Substitutions in a nanobody modeled against N-alpha-acetyltransferase 20

Target, N-alpha-acetyltransferase 20: MTTIRPFDVFDLFRFNNTNLDPLTETYGFTFYLQYLINHGEYFQVCEHPNGEIMGYVMGKAEGENEYWHGHVTAVTVAPTYRRLHLAARMMHALEEISELKKCYFVDLFVRVSNAVAINMYKSLGYVVYRRIIDYYSGENDEDAYDMRKALSRDPEKKSMISVKQPVTCDEIDLKD

Starting nanobody (VHH): EVQLVESGGGLVQAGGSLRLSCVASGIDLDDYLIAWYRQPPGNERDWVATITDFILRYADSVKGRFTVSRDNAKNTLYLQMNSLEPEDTATYYCWDLDDDIWGQGTLVTVSS

Structure prediction before any mutation:
Amino acid sequence: MTTIRPFDVFDLFRFNNTNLDPLTETYGFTFYLQYLINHGEYFQVCEHPNGEIMGYVMGKAEGENEYWHGHVTAVTVAPTYRRLHLAARMMHALEEISELKKCYFVDLFVRVSNAVAINMYKSLGYVVYRRIIDYYSGENDEDAYDMRKALSRDPEKKSMISVKQPVTCDEIDLKD
Amino acid sequence: EVQLVESGGGLVQAGGSLRLSCVASGIDLDDYLIAWYRQPPGNERDWVATITDFILRYADSVKGRFTVSRDNAKNTLYLQMNSLEPEDTATYYCWDLDDDIWGQGTLVTVSS
């Protein structure tokens, strides 16, 4: 059975199989090190019994007062291991850490065109909270959905009540 | 080849019950996340319920009325729908997360 454990600094030399996509993105060691140092409790790996890293999740707790929440920064699964519910397991782990930190909700951003990921998050209890105009830059800019799932500290699920009007990136930086 | 086949839909009066089935082939339900979704007429697909070995969750709109279960020997996912309301009218689908495969759907119509 796979295990979920905290990311260890030595995993930086072993996790390349989860990040090998020369066409879409590259993160330098500094990005991962900053998360390990500042948000290490949120940085979890899925490990195969043979010791191979199968995927990881990165996140943080942020916000003030009723906006204190967990944020999913990245969740990824190595292509060879996708059939084992690993993304769902790692999302669950992040949500449990967020509960321990007394967060009100967990949120994430996803491309509006990414129907597979959106359906996955919905099946885990997330709803579309708002739409963020041109959040993702590229040849053609793309909107994001801001998706949220209330935790036990928000029993009335007030954090999940959607905002119908799309917002810009500047507007979210002021509040969340 | 992965296939999902939903059945059990039909016309029912408000307050009534239906039991939907989703028969999977080409996969074992133990190893996959299979979830129930529904698509009301003219609307987008909405999540209904998820069951795995570590998740049992329902959409708020169906909580307390719907029950999801599975029979691994028959490789079948069930959705027991009680106290049906006209708002539950939709085509119901099961979805295989890992392969991004949908069944063909089964129509449920709840009349007032």
């Amino acid at each position: 059975m796979t295990t979920i454990r905290p990311f260890d600094v030595f995993d930086l030399f072993r996790f390349n199989n989860t990040n090998l996509d020369p066409l879409t993105e590259t993160y330098g060691f500094t990005f991962y090190l900053q998360y390990l140092i500042n948000h290490g409790e949120y940085f979890q790996v899925c490990e195969h019994p043979n010791g191979e890293i199968m995927g990881y999740v990165m996140g943080k707790a942020e916000g003030e007062n009723e906006y204190w929440h967990g944020h999913v920064t990245a969740v990824t699964v190595a292509p060879t291991y996708r059939r084992l519910h690993l993304a769902a397991r790692m999302m669950h782990a992040l949500e449990e850490i967020s509960e321990l930190k007394k967060c009100y909700f967990v949120d994430l951003f996803v491309r509006v065109s990414n129907a597979v990921a959106i359906n996955m998050y919905k099946s885990l209890g997330y709803v579309v909270y708002r739409r963020i105009i041109d959040y993702y830059s590229g040849e053609n800019d793309e909107d994001a959905y801001d998706m949220r799932k209330a935790l036990s500290r928000d029993p009335e699920k007030k954090s999940m009540i959607s905002v119908k009007q799309p917002v810009t990136c500047d507007e979210i930086d002021l509040k969340d | 080849e992965v296939q999902l086949v939903e059945s059990g839909g039909g016309l029912v009066q408000a307050g009534g019950s239906l039991r939907l089935s989703c028969v999977a082939s080409g996969i074992d339900l133990d190893d996959y996340l299979i979830a129930w979704y529904r698509q009301p007429p003219g609307n987008e697909r909405d999540w209904v319920a998820t069951i795995t070995d570590f998740i049992l969750r329902y959409a708020d709109s169906v909580k307390g009325r719907f029950t999801v279960s599975r029979d691994n020997a028959k490789n079948t996912l069930y959705l027991q729908m009680n106290s049906l309301e006209p708002e539950d009218t939709a085509t119901y689908y099961c979805w295989d997360l890992d392969d991004d495969i949908w069944g063909q759907g089964t129509l449920v119509t709840v009349s007032s």

The site examined here comprised the target's helical residues L84, H85, A88, R89, H92, N119, M120, K122, S123 and L124, and its loop residues R83, G125 and K157. All structures were computed, and every effect on binding is a prediction drawn from them. Numbering is sequential along each chain, not by an antibody scheme. Each step altered the best nanobody so far, called the template.

1. The first substitution was D to S at position 98, in CDR3. The starting design had no reliable pose, so D98 had no assignable partners. The variant was predicted to underperform the template and was dropped. It also lacked a reliable pose, leaving no contacts to explain the decline.

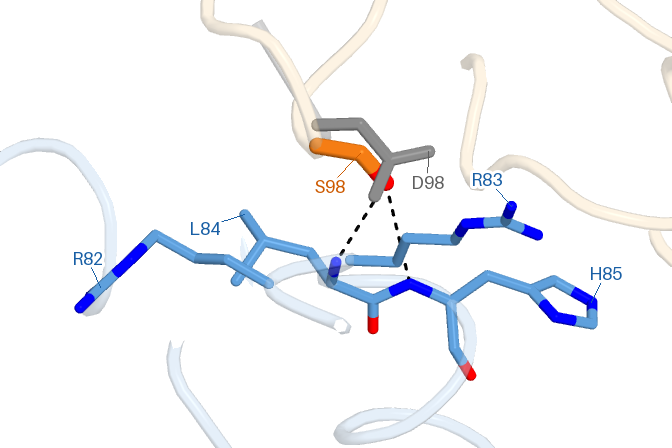
D to S at position 98 near target R82, R83, L84 and H85, with the old side chain gray, the new one orange and target residues blue. Only one of the repeated predictions is pictured each time, with dashes for its possible hydrogen bonds; the text follows the consensus of the predictions, so the two can differ.

2. Next came R to H at position 57, in CDR2, again with no known contacts to lose. This strongly favored predicted binding, and the variant became the template. A well-defined pose appeared, with H57 lying against target L124 and K149 and hydrogen bonding to K149. Removing a long, positive side chain beside that lysine may have relieved repulsion or crowding.

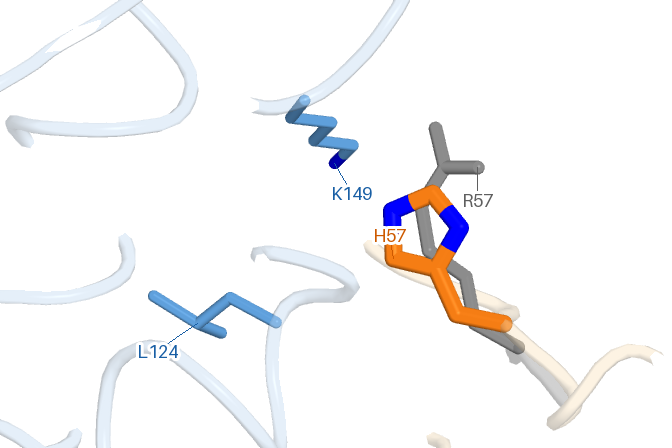
R to H at position 57, with target L124 and K149.

3. This step tried F to W at position 54, in CDR2, where the phenylalanine rested on target H85, A88, R89 and H92. Predicted binding strength shrank sharply, and F54 stayed. Tryptophan reached the same residues, but binder L33 lost target L84, and the hydrogen bond to target H85 passed from the backbone of binder D30 to that of D31. The larger ring probably displaced the neighboring loop.

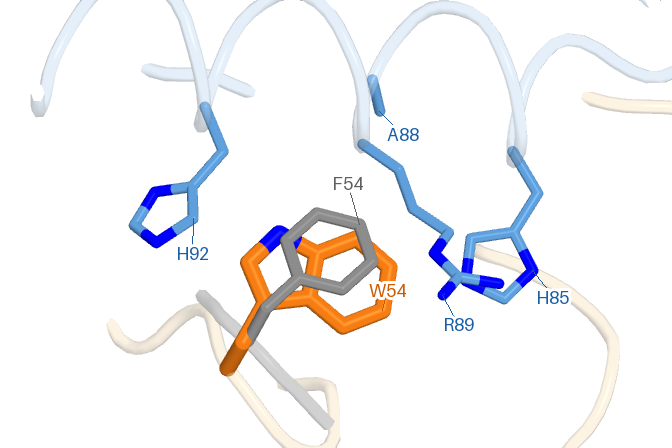
F to W at position 54, with target H85, A88, R89 and H92.

4. L to I at position 33, in CDR1, was paired with L to R at position 97, in CDR3. L33 had packed against target L84, H85 and A88, and L97 against N119 and M120. With both introduced, modeled binding was greatly weakened, and neither was kept. No dependable pose remained. Altered branching at 33 or a charge beside the target's methionine could each have disturbed the packing.

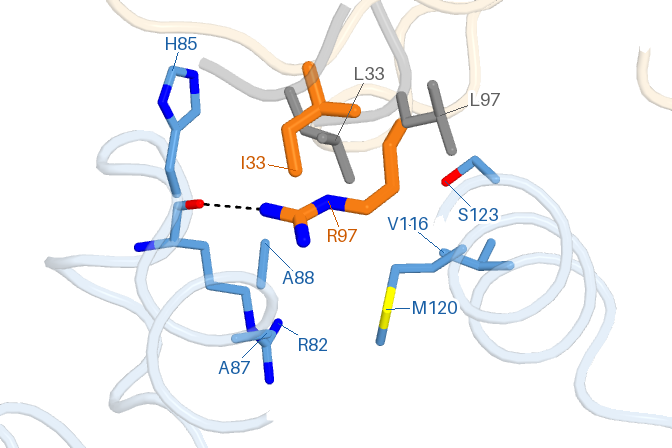
L to I at position 33 and L to R at position 97, with target residues including H85, A88, V116 and M120.

5. L to I at position 33 was then combined with W to H at position 95, at the base of CDR3. L33 had touched target L84, H85 and A88, and W95 had leaned on N119. The nanobody ended up a far weaker predicted binder, so the template stood. I33 missed A88, H95 made no lasting contact, and binder D53 lost a hydrogen bond to target H85. Poorer packing at either position might have been responsible.

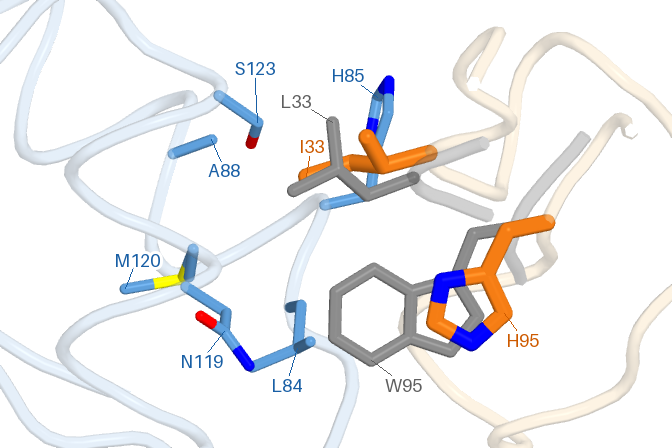
L to I at position 33 and W to H at position 95, with target residues including L84, H85, A88 and N119.

6. L to F at position 33 came with D to L at position 98. In the template, L33 met target L84, H85 and A88, while D98 lay against R83 and L84 and hydrogen bonded to the L84 backbone. The predicted verdict was much worse, and the pair was discarded. The pose became uncertain. Leucine's side chain cannot make that hydrogen bond, and phenylalanine may have been too bulky, but the effects could not be separated.

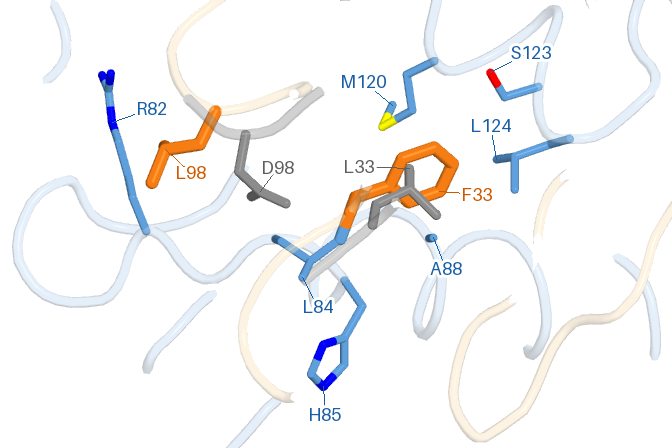
L to F at position 33 and D to L at position 98, with target residues including L84, H85 and A88.

7. The next substitution was I to T at position 55, a CDR2 residue that packed on target H92. The variant roughly matched the template in predicted binding, and I55 was retained. Threonine only grazed H92, which suggested that this hydrophobic contact contributed little.

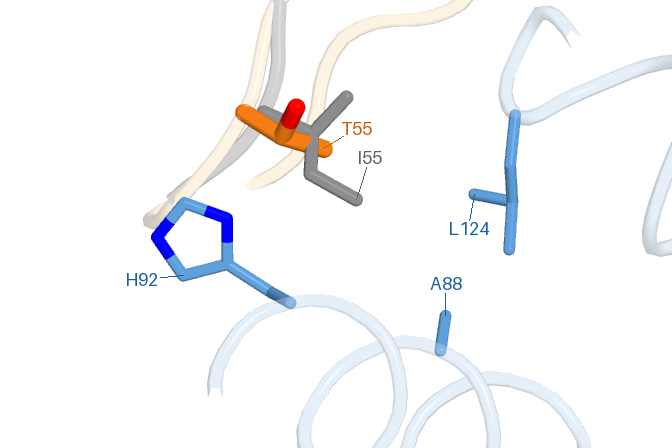
I to T at position 55, with target A88, H92 and L124.

8. This step made Y to T at position 32, in CDR1, where the tyrosine both packed against and hydrogen bonded to target R83. The change favored predicted binding and was carried forward. T32 kept the hydrogen bond, and R83 gained another from the backbone of binder D31. Binder D98 added a salt bridge to R83 and a hydrogen bond to the target's H85 backbone. Removing the ring probably let these polar partners close around the arginine.

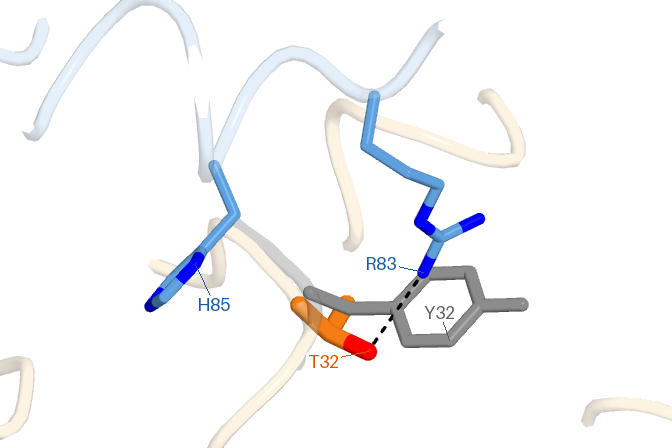
Y to T at position 32, with target R83 and H85.

9. L to T at position 33 accompanied D to Q at position 53, in CDR2. L33 had covered target L84, H85 and A88, and D53 had formed a salt bridge with R89. Computed binding strength fell steeply, and both were rejected. The complex could no longer be placed with confidence. The pair shrank a hydrophobic side chain and removed a complementary charge, and either loss might have mattered.

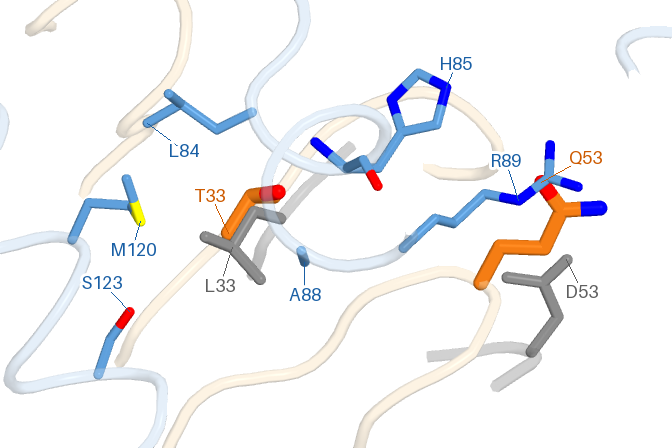
L to T at position 33 and D to Q at position 53, with target residues including L84, H85, A88 and R89.

10. F to T at position 54 was tried with L to T at position 97. F54 had spanned target H85, A88, R89 and H92, with a backbone hydrogen bond to H92, and L97 had touched N119. Predicted binding was severely weakened, and the template was unchanged. T54 merely brushed R89 and H92, T97 moved onto target L84, and binder D53 lost its salt bridge. New contacts from binder Y37 and W47 to target N119 and K122 suggested that the nanobody had shifted, perhaps for want of the larger side chains.

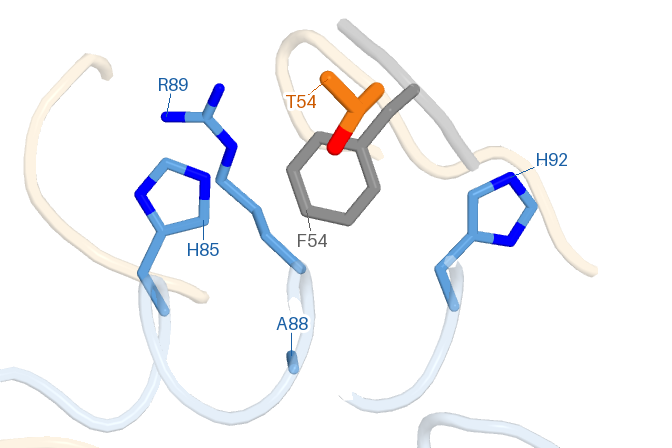
F to T at position 54, with target H85, A88, R89 and H92.

11. D to E at position 30, in CDR1, was joined by T to S at position 52, in CDR2. The D30 backbone had hydrogen bonded to target H85, which T52 only skimmed. The result was a much weaker binder in the model, and it was set aside. Neither new residue held a steady contact, and binder D31 and T32 lost their hydrogen bonds to target R83. Binder Y37 and W47 again gained contacts. The old side chains may have supported the loops' shapes, though the contacts did not establish this.

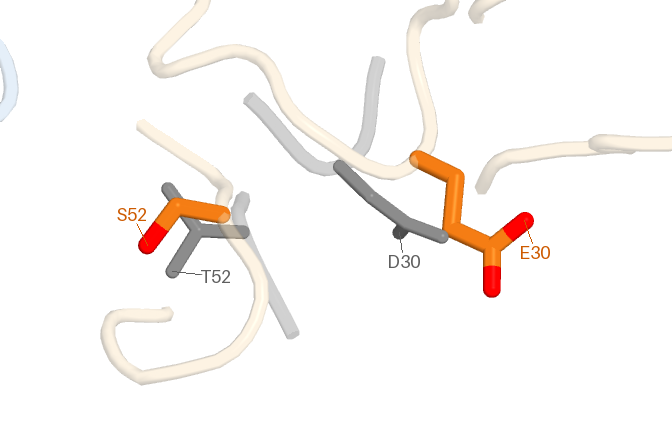
D to E at position 30 and T to S at position 52, with the old binder laid onto the new pose and no target residue near enough to draw.

12. F to E at position 54 came with D to W at position 98. F54 had sat on the target helix from H85 to H92, while D98 paired with R83 and bonded to the backbone of L84 and H85. The prediction was far worse, and neither was adopted. No credible pose emerged. A charge had replaced a packing ring and a ring had replaced a paired charge, so both were plausible causes.

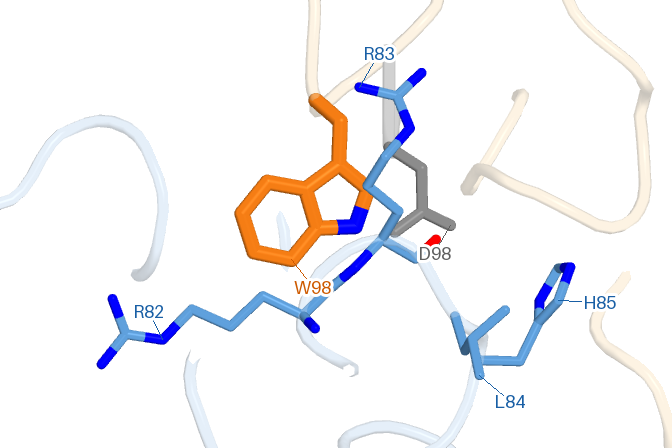
D to W at position 98, with target R82, R83, L84 and H85.

13. L to V at position 33 was paired with D to N at position 98. L33 had packed on target L84, H85 and A88, beside the salt bridge and hydrogen bonds of D98. This variant was predicted to fall far short of the template and was dropped. Its pose was unresolved. Valine has less reach than leucine, and asparagine keeps aspartate's shape without its charge, but neither effect was isolated.

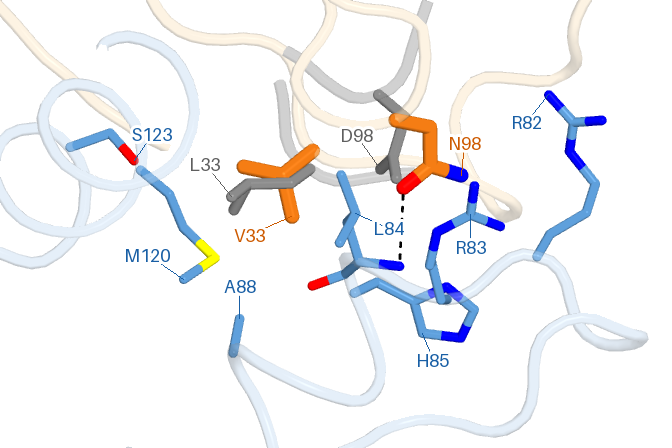
L to V at position 33 and D to N at position 98, with target residues including R83, L84, H85 and A88.

14. This step combined D to E at position 31, in CDR1, with H to T at position 57. The D31 backbone had hydrogen bonded to target R83, and H57 to K149. Together they favored modeled binding, giving a new template. E31 kept the backbone bond, while T57 packed on target L124 and no longer bonded to K149, so that bond appeared dispensable. Binder K63 also came near the like-charged target K157. These contacts did not clearly explain the gain or assign it to either substitution.

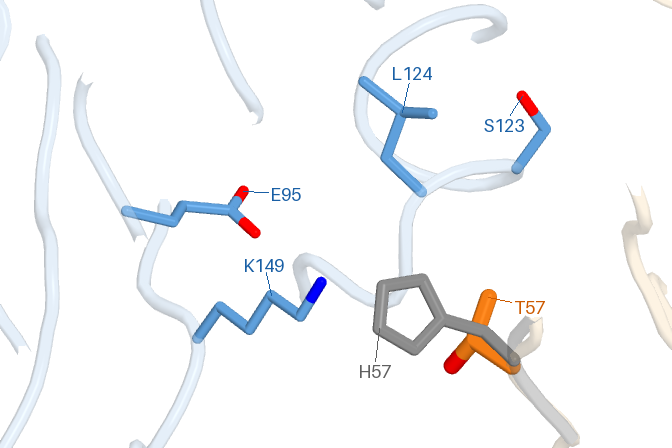
H to T at position 57, with target E95, S123, L124 and K149.

15. Next was L to Y at position 97, where the leucine rested on target N119. Predicted binding strength dropped markedly, and L97 stayed. Tyrosine reached target A87, V116 and M120, but binder D30, E31 and T32 lost their hydrogen bonds to target H85 and R83. The ring probably found its new partners by shifting the nanobody at the expense of CDR1.

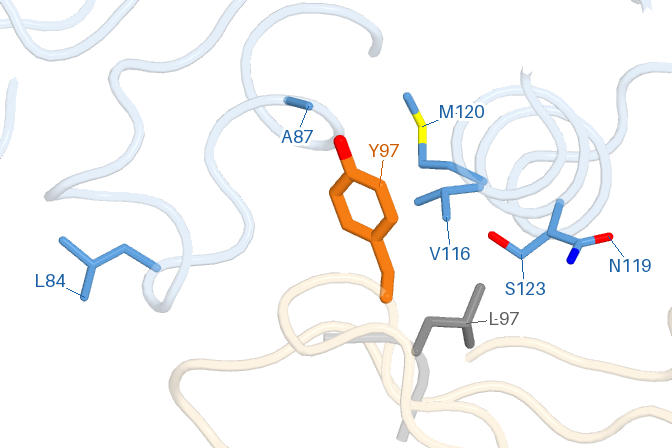
L to Y at position 97, with target residues including A87, V116, N119 and M120.

16. L to I at position 33 was tested alone, replacing the leucine that touched target L84, H85 and A88. Binding was predicted to be greatly weakened, and L33 was kept. I33 retained only H85, and binder E31 and T32 lost their bonds to target R83. Since the isomers are equally large, shape was the likely problem. Isoleucine branches next to the backbone, as do valine and threonine, and this substitution may also have contributed in steps 4 and 5.

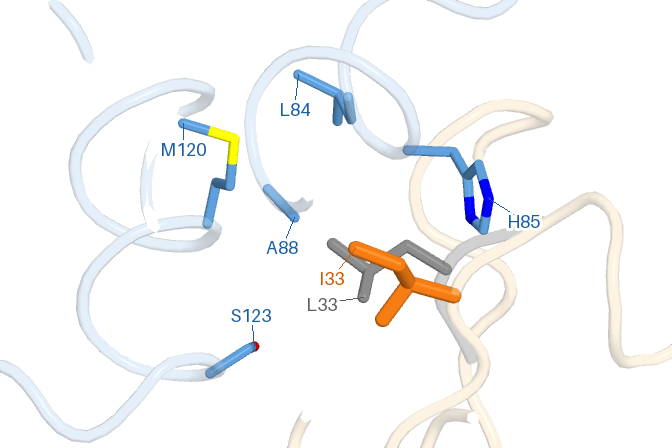
L to I at position 33, with target L84, H85, A88, M120 and S123.

The best design came from step 14 and carried D to E at position 31, Y to T at position 32 and R to T at position 57. It had a confidently modeled interface and was predicted to bind far better than the start.

Final nanobody: EVQLVESGGGLVQAGGSLRLSCVASGIDLDETLIAWYRQPPGNERDWVATITDFILTYADSVKGRFTVSRDNAKNTLYLQMNSLEPEDTATYYCWDLDDDIWGQGTLVTVSS

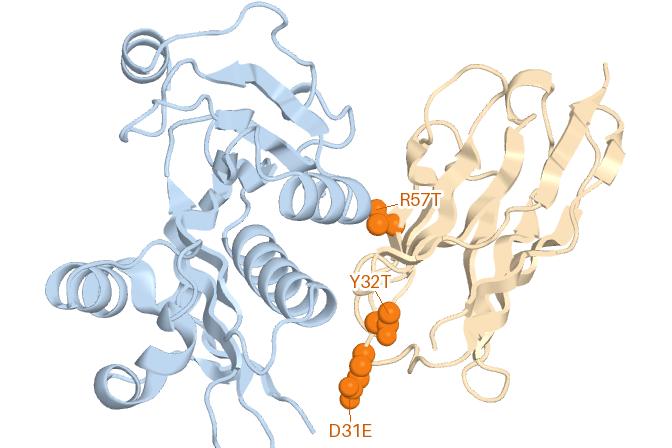
The final complex, with the target pale blue, the binder pale orange and side chains that differ from the start as orange spheres.

Against this target, the predictions favored surrounding R83 with polar partners: the binder's backbone at position 31, a small hydroxyl side chain at 32, and aspartates at 98 and 99. Along the target helix from L84 to H92, they favored leucine at binder position 33 and phenylalanine at 54. Binder W95 and L97 covered target N119, and position 57 did better with histidine or threonine than arginine near target L124. Binder W47 and T50 bonded to the target's S123 backbone, and D60 paired with K157, but these were never varied. Position 55 tolerated threonine.

The predictions argued against larger rings at 54 or 97 and against even isoleucine at 33. Every variant lacking D98 also fared worse, though most carried a second substitution. Above all, they disfavored new contacts gained at the cost of CDR1's hydrogen bonds to target R83 and H85.